# Mutational Trials of a Minibinder Against RNA Polymerase Subunit Sigma-70

The target is RNA polymerase subunit sigma-70, possibly a single domain of it. Sigma factors of this family guide bacterial RNA polymerase to promoters.

Target sequence: MTTEEVKKILKNASEAVRAYRLARDKANNYGEILSGGKGIRYDSDGGTHERKGNPVENAYCVLADYQTEAHELFVKMNEARQTAEKLIASVPDPAQREVLTRRYIIGERWEDIAVCMNFSARRIYQIHGYALKNISLNFTIHL

The binder is a minibinder of 93 residues.

Starting binder sequence: DNENSLLGDFEHEDLLFFFDAKTKELSVYVEGDDDDTYAIKLTEEDAKFLSKVKTDKDFEKFYKKLKKHYPKEFKKIEKKVKKLKLKKKLKKR

This is the structural model for those sequences.
Amino acid sequence: MTTEEVKKILKNASEAVRAYRLARDKANNYGEILSGGKGIRYDSDGGTHERKGNPVENAYCVLADYQTEAHELFVKMNEARQTAEKLIASVPDPAQREVLTRRYIIGERWEDIAVCMNFSARRIYQIHGYALKNISLNFTIHL
Amino acid sequence: DNENSLLGDFEHEDLLFFFDAKTKELSVYVEGDDDDTYAIKLTEEDAKFLSKVKTDKDFEKFYKKLKKHYPKEFKKIEKKVKKLKLKKKLKKR
């Protein structure tokens, strides 16, 4: 396995985590709007309540659609994470595993990883580079 | 242990390079970039030459050759470097 192939697997997990989090937050935010208010008012629609269907029913259909999307992305995220976590677990060095986990599983920015681990950004890049080389060496042939 | 083994293989300005001789891959990190790293699959000839480079000064000569041999990859990298340099100027104000 090349370091490019290793990065693709890790990035796919990272992108899937980010996509799920966005969809989850969208559904949660819309759900809070609906539970905190008394539903959607129709007066912004020119005062005609029945022309476009039941506004409360339509709003809960939108919420259900957001929740379905979030669920589908959650499943996709779990599949991508399982593959990435297998690669990360192959790395014997704890600092290398932590950098990869923070970056690709949790979804932290490079600057935030450096702060959390008390390293410079350059040091984090070096640890990351060595981690990719270690995974590449451990998986020289595709599984 | 060996602190020099933790610095990566080569540096050039805002770029940090890691070379894997087995895969012939040159990984490129752009300082300050939160996006992905860049990878360049080297030809057999370029990989053999880079395996013999020992100093950053020798790598600088090879870097000019890299830009000529891998123009698409380095165009992406240079675009990112330019974008990040502009971002740093705005923050320093």

No experiment stands behind what follows: the structures and the binding outcomes alike are computed predictions.

The site on the target is mostly helical. One helix near the start of the chain supplies T3, E4, K7 and K11, with R18 further along. The rest comes from R103 and Y104, the loop residue R109, W110, and a long stretch holding R122, Y125, Q126, H128, G129, Y130, L132 and K133. The surface is thus rich in positive charge, with aromatic rings among the lysines and arginines. The starting design has no confidently predicted pose on it, so its own contacts cannot be described. Each trial below is compared with the current lead, the best design up to that point.

## Trial 1: L7I

The mutation L7I swaps one branched aliphatic residue for another in a loop near the binder's amino terminus. Predicted binding is essentially unchanged, and the starting design remains the current lead. Neither version has a reliable pose, so contacts cannot explain the result, though the two side chains are alike in size and polarity.

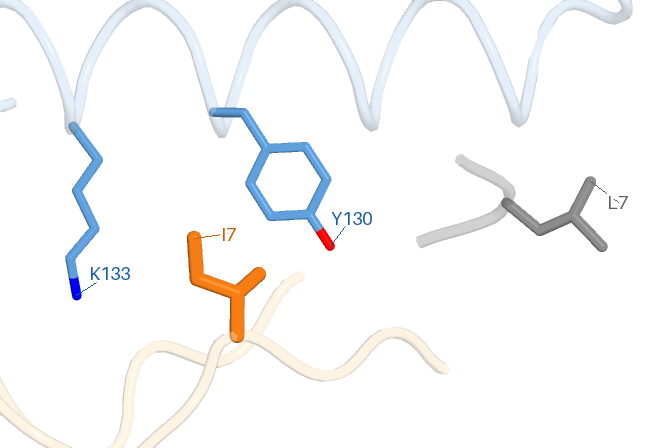
Close-up of L7I, with the old binder laid onto the new pose: old side chain gray, new one orange, and target residues Y130 and K133 blue. In every panel, a dashed line is a polar contact in that particular model; the text follows the consensus of the predictions, so the two can differ.

## Trial 2: D1S, S27L and T37P

Three mutations are made together: D1S at the amino terminus, S27L in strand 3 and T37P in a loop. The triple mutant ranks better and becomes the current lead, carrying all three forward. It also has a pose that can be read. Binder L27 lightly touches target T3 and G129, while P37 rests against H128 and its backbone hydrogen-bonds to K7; S1 makes no lasting contact. The added nonpolar surface at 27 and 37 may help, but the trial cannot divide the credit.

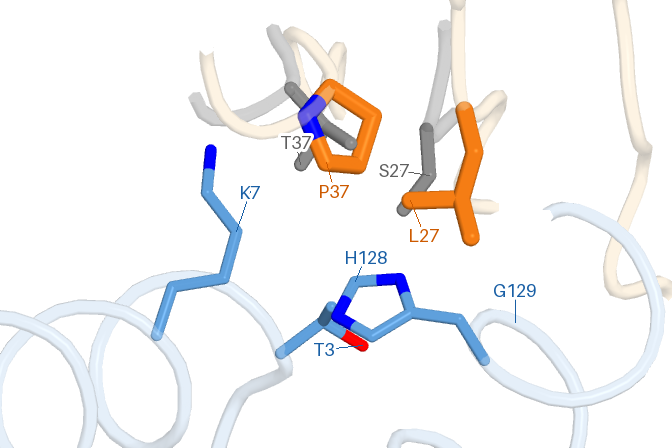
Close-up of T37P and S27L, with target residues T3, K7, H128 and G129.

## Trial 3: F18Y and L27K

Here F18Y in strand 2 is paired with L27K in strand 3. The pair ranks far worse, so the current lead stands. In the lead, binder F18 lies against target Y125 and Q126, and L27 has its light contact with T3 and G129. Neither new side chain has a dependable position. A lysine at 27 probably suits this lysine- and arginine-rich surface poorly, but the share owed to each mutation is unknown.

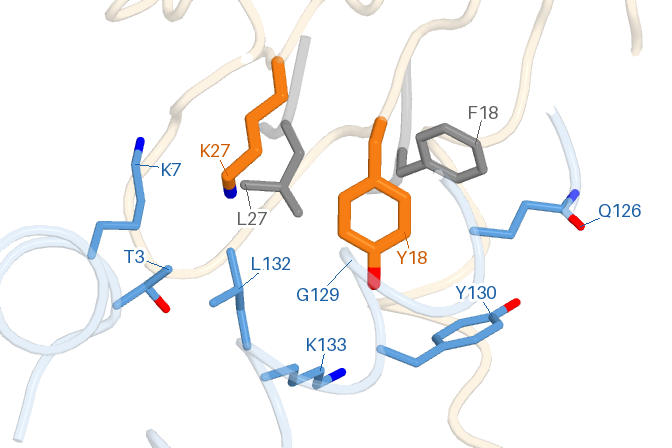
Close-up of F18Y and L27K, with target residues T3, K7, Q126, G129, Y130, L132 and K133.

## Trial 4: D34F, Y38D and A39D

This trial combines D34F in a loop with Y38D and A39D in strand 4. The combination comes out behind in the prediction and is not kept. Binder D34 is heavily engaged in the lead: it forms salt bridges with target R103 and R109, lies against R109, and hydrogen-bonds to the backbone of W110, while its own backbone bonds to R103. Y38 only grazes K7, and A39 grazes E4 and K7. The variant's pose is uncertain. Phenylalanine cannot replace the charge that pairs with two arginines, a likely part of the loss, though the other two mutations may contribute.

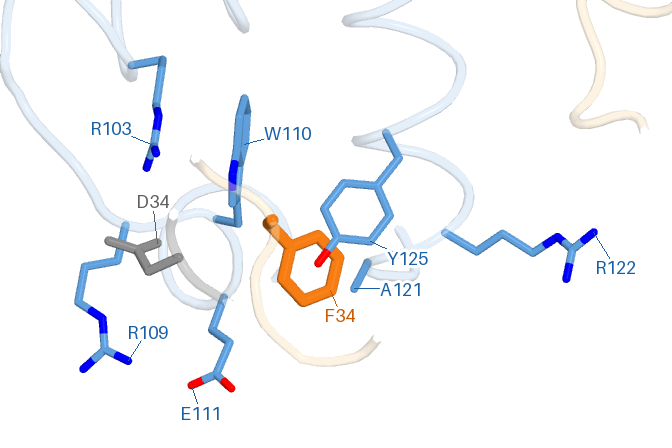
Close-up of D34F, with the variant laid onto the earlier design's pose and target residues R103, R109, W110, E111, A121, R122 and Y125.

## Trial 5: L27G and G32A

L27G removes a side chain in strand 3, and G32A adds a methyl group in a loop. Predicted binding is greatly reduced, leaving the lead in place. Binder L27 has only its slight contact with target T3 and G129, and G32 a slight one with Y125; no trustworthy pose remains for the variant. Loss of the nonpolar side chain at 27 may matter more than so light a contact suggests, but G32A is not ruled out as a cause.

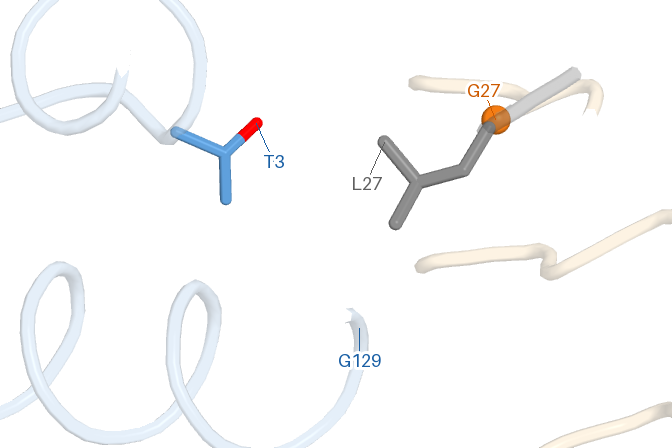
Close-up of L27G, with target residues T3 and G129.

## Trial 6: L6P

The single mutation L6P falls in the amino-terminal loop. It ranks level with the current lead, which is retained. Binder L6 lies against target G129 and Y130, whereas P6 keeps no lasting contact. The leucine's contact therefore appears to be worth little in the prediction.

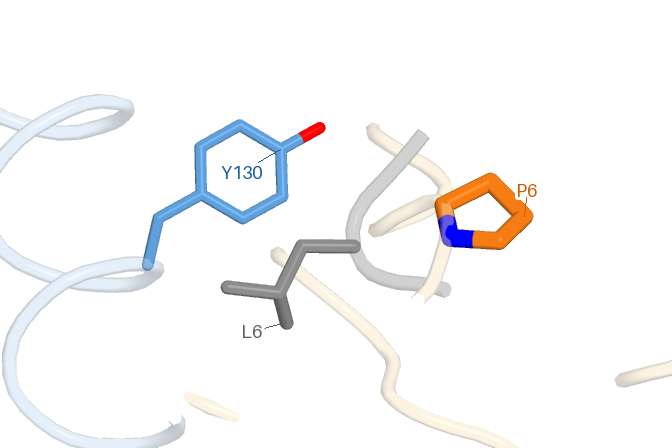
Close-up of L6P, with the old binder laid onto the new pose and target residue Y130.

## Trial 7: D20K and D33S

D20K reverses a charge in strand 2, and D33S removes one from a loop. The double mutant is far inferior by the score and is dropped. In the lead, binder D20 sits against target K133, and D33 lightly touches W110 and Y125. Both new residues lack a confident placement. Lysine at 20 would bring like charge towards K133, a plausible source of trouble, although D33S is tested only alongside it.

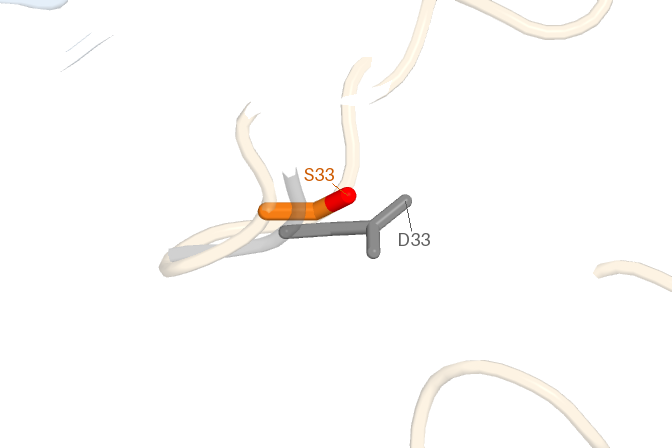
Close-up of D33S, with the variant laid onto the earlier design's pose; no target residue is close enough to be drawn.

## Trial 8: L16F

L16F places an aromatic ring in strand 2. It comes out ahead in the prediction, and F16 joins S1, L27 and P37 in the current lead. Binder L16 already lies against target R122 and Y125; F16 keeps both and adds Q126. Nearby, F18 exchanges its contact with Y125 for one with Y130, and L6 loses G129 and Y130. The larger, flat ring probably covers more of this partly aromatic patch.

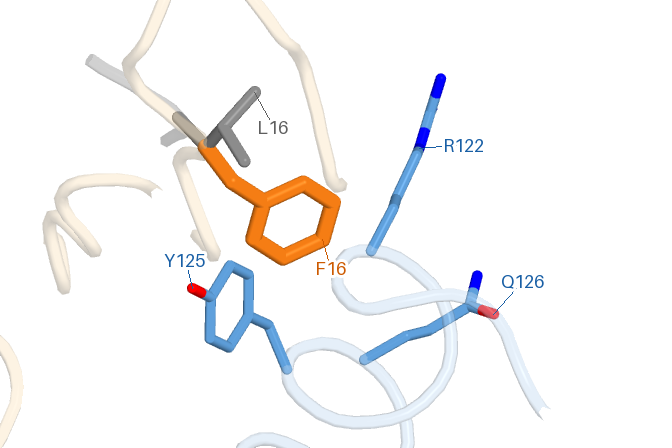
Close-up of L16F, with target residues R122, Y125 and Q126.

## Trial 9: F18L and Y29I

Two aromatic residues become aliphatic: F18L in strand 2 and Y29I in strand 3. The result ranks far worse, and the lead does not change. Binder F18 now lies against target G129 and Y130. Y29 does more, resting on Y125 and H128 while its side chain hydrogen-bonds to H128 and to the backbone of Y125 and G129. The variant loses its confident pose. Isoleucine has no polar group with which to make those bonds, but F18L may share the blame.

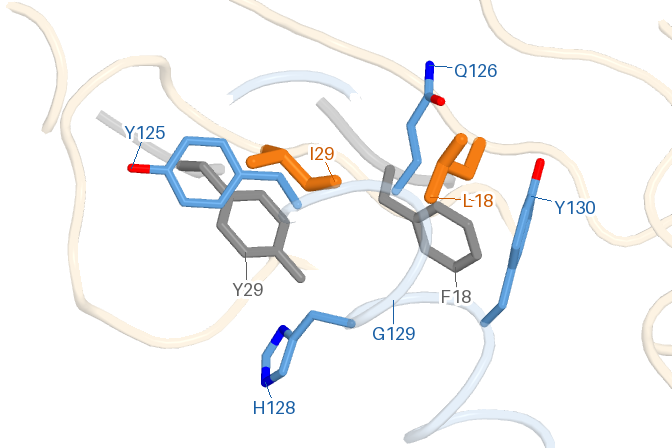
Close-up of F18L and Y29I, with target residues Y125, Q126, H128, G129 and Y130.

## Trial 10: Y29I, G32E and D35Y

Y29I returns, now with G32E and D35Y, both in the loop that follows strand 3. Predicted binding is again much reduced, and none of the three is adopted. Besides the tyrosine contacts already described, the lead has binder G32 lightly touching target E111 and Y125, and the backbone of D35 hydrogen-bonded to W110. No reliable contacts replace them. Glutamate at 32 may also be repelled by E111, though the three effects cannot be separated.

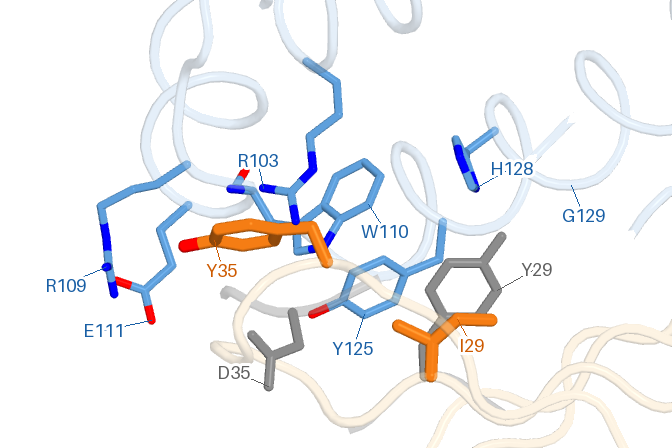
Close-up of D35Y and Y29I, with the variant laid onto the earlier design's pose and target residues R103, R109, W110, E111, Y125, H128 and G129.

## Trial 11: P37F

P37F puts a large aromatic ring in the loop before strand 4. On its own it is inferior by the score, and proline stays. The local contacts actually grow: binder P37 rests on target H128, whereas F37 reaches K7, H128 and L132, with a backbone hydrogen bond to K7. T23 and E25 also gain polar contacts with K133. Yet D34 and D36 lose their salt bridges with R103, and D35 loses its backbone bond to W110. Losing these acidic contacts to the arginine probably outweighs the gains.

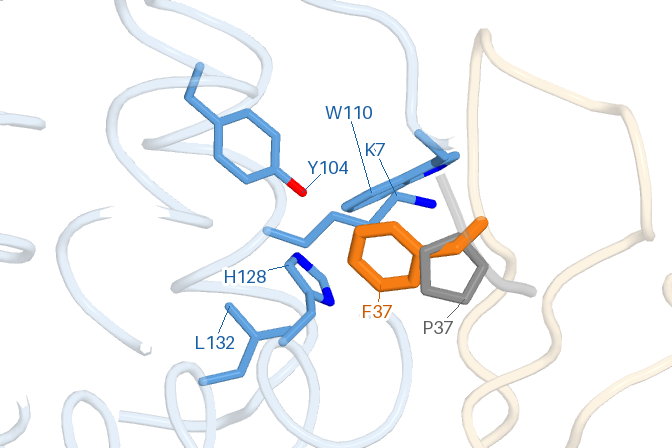
Close-up of P37F, with target residues K7, Y104, W110, H128 and L132.

## Trial 12: L7I and Y29W

L7I reappears, this time beside Y29W. The pair falls far behind the current lead, which is unchanged. Binder residue 7 touches target Y130 and K133 as either leucine or isoleucine. W29 still lies against Y125 and H128, but all of tyrosine's side-chain hydrogen bonds are gone. Their loss is the likelier cause, since an aromatic ring alone does not restore the prediction.

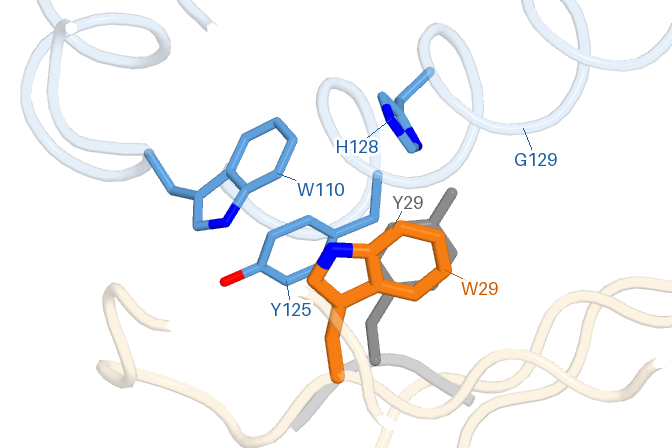
Close-up of Y29W, with target residues W110, Y125, H128 and G129.

## Trial 13: G32M

G32M adds a long nonpolar side chain to the loop after strand 3. The mutant ranks worse and is set aside. Binder G32 only brushes target E111 and Y125, and M32 has no lasting contact at all. So small a change in contacts does not really account for the drop.

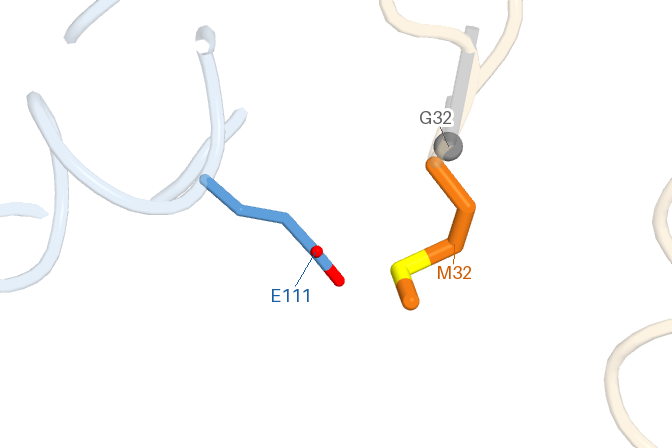
Close-up of G32M, with target residue E111.

## Trial 14: L6P and D33G

L6P is tried again, now with D33G. Predicted binding is improved, so P6 and G33 enter the current lead. The contacts offer little explanation: binder residue 6 has no lasting contact before or after, and residue 33 goes from a light touch on target W110 to light touches on W110 and Y125. L6P alone made no difference in an earlier background, but that does not prove that D33G deserves the credit here.

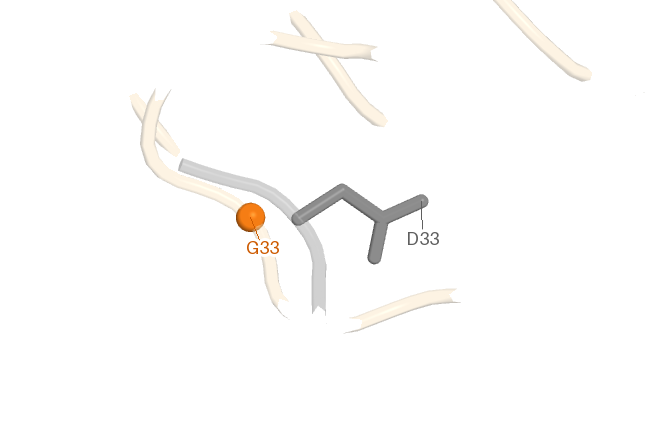
Close-up of D33G; no target residue is close enough to be drawn.

## Trial 15: L7Y, G32H and G33M

Three loop positions change together: L7Y, G32H and G33M. The triple mutant neither gains nor loses appreciably in the ranking, and the lead is kept. Binder Y7 holds the same target neighbours as L7, Y130 and K133. H32 gains a hydrogen bond to E111, while M33 keeps its light touch on W110 but loses Y125. Small gains and losses may cancel.

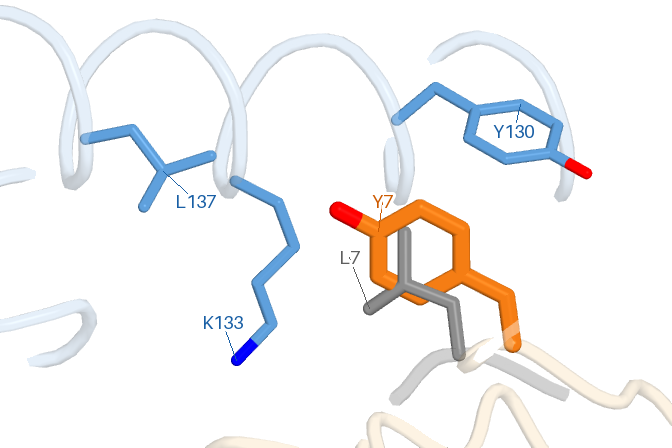
Close-up of L7Y, with target residues Y130, K133 and L137.

## Trial 16: D35N

D35N removes a negative charge and changes little else in the side chain. It ranks worse, and aspartate is retained. The backbone hydrogen bond from binder residue 35 to target W110 survives, so that contact cannot explain the drop. The lost charge may, given the arginines in this part of the site.

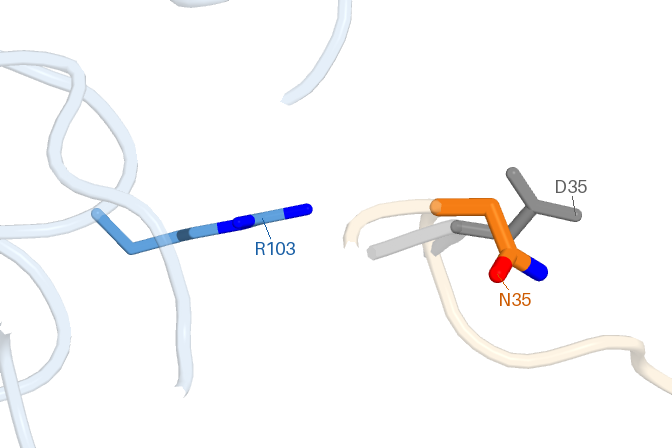
Close-up of D35N, with target residue R103.

## Trial 17: E11G and A39I

E11G strips a charged side chain from strand 1, and A39I enlarges a nonpolar one in strand 4. Together they are superior by the score, and both pass into the current lead. Binder E11 had a salt bridge with target R122, which G11 merely touches; E31 now forms a salt bridge with R122 instead, and the backbone of E13 hydrogen-bonds to it. Meanwhile residue 39 goes from grazing K7 to lying against T3, E4 and K7. The broader nonpolar contact of I39 probably helps, but E11G is not tested separately.

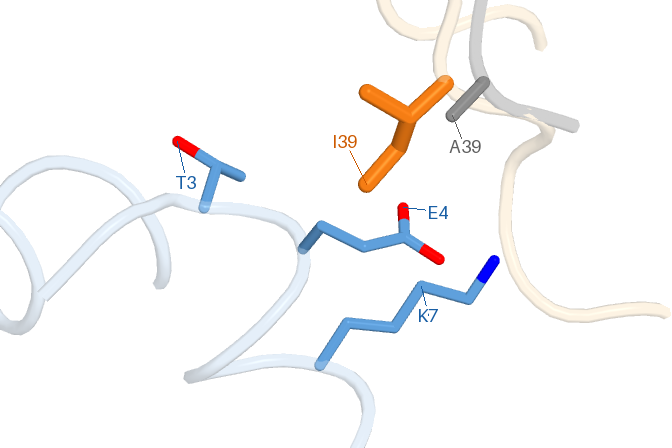
Close-up of A39I, with target residues T3, E4 and K7.

## Trial 18: E31D

E31D shortens an acidic side chain in the loop after strand 3. Predicted binding stays about the same, so E31 remains. Both binder residues form a salt bridge with target R122, and D31 adds a hydrogen bond to Y125 without a visible benefit. Keeping the negative charge probably matters more here than the side chain's length.

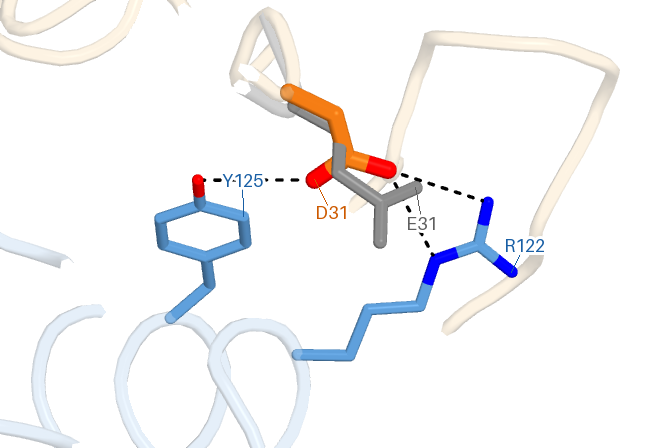
Close-up of E31D, with target residues R122 and Y125.

## The best design

The best design overall is the lead established in trial 17. It carries D1S, L6P, E11G, L16F, S27L, D33G, T37P and A39I, and it ranks far better than the starting design, with a confidently predicted interface.

Final binder sequence: SNENSPLGDFGHEDLFFFFDAKTKELLVYVEGGDDDPYIIKLTEEDAKFLSKVKTDKDFEKFYKKLKKHYPKEFKKIEKKVKKLKLKKKLKKR

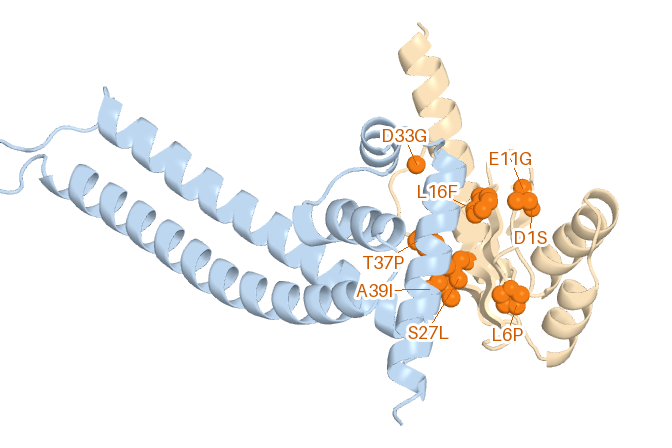
The whole final complex, target pale blue and binder pale orange, with the side chains that differ from the start shown as orange spheres.

## What this target wants from a binder

The predictions favor a binder that matches the target's positive charge with acids and its aromatic patch with rings. On the binder, D34 and D36 face R103, with D34 also reaching R109; D20 and E25 pair with K133, and E31 with R122. These positions call for negative charge. The clearest evidence is at 35, where the single change to asparagine ranks worse, and at 31, where glutamate and aspartate do equally well. The losses seen with D34F and D20K agree, but both came with other mutations.

Strands 2 and 3 carry the aromatic part. Phenylalanine at 16 is favored over leucine in a direct comparison. F18 and Y29 are best left alone: every variant containing a change at either ranks far worse, though always in combination. At 29 the side chain should offer both a ring and hydrogen bonding, since tryptophan keeps the ring contacts but not the bonds.

Smaller nonpolar residues suit the edges. Leucine at 27 and isoleucine at 39 occur in improved designs, with their individual shares unresolved, while proline at 37 is preferred to phenylalanine, whose extra contacts accompany losses among the neighboring acids. Glycine at 32 is a cautious choice: methionine alone ranks worse, although histidine is tolerated in one combination. Positions 6 and 7 appear forgiving.

What to avoid, then, is lysine facing the basic surface, the loss of acids near the arginines, and bulk in the loop that holds those acids. A new contact is not enough if it costs the binder its existing ones.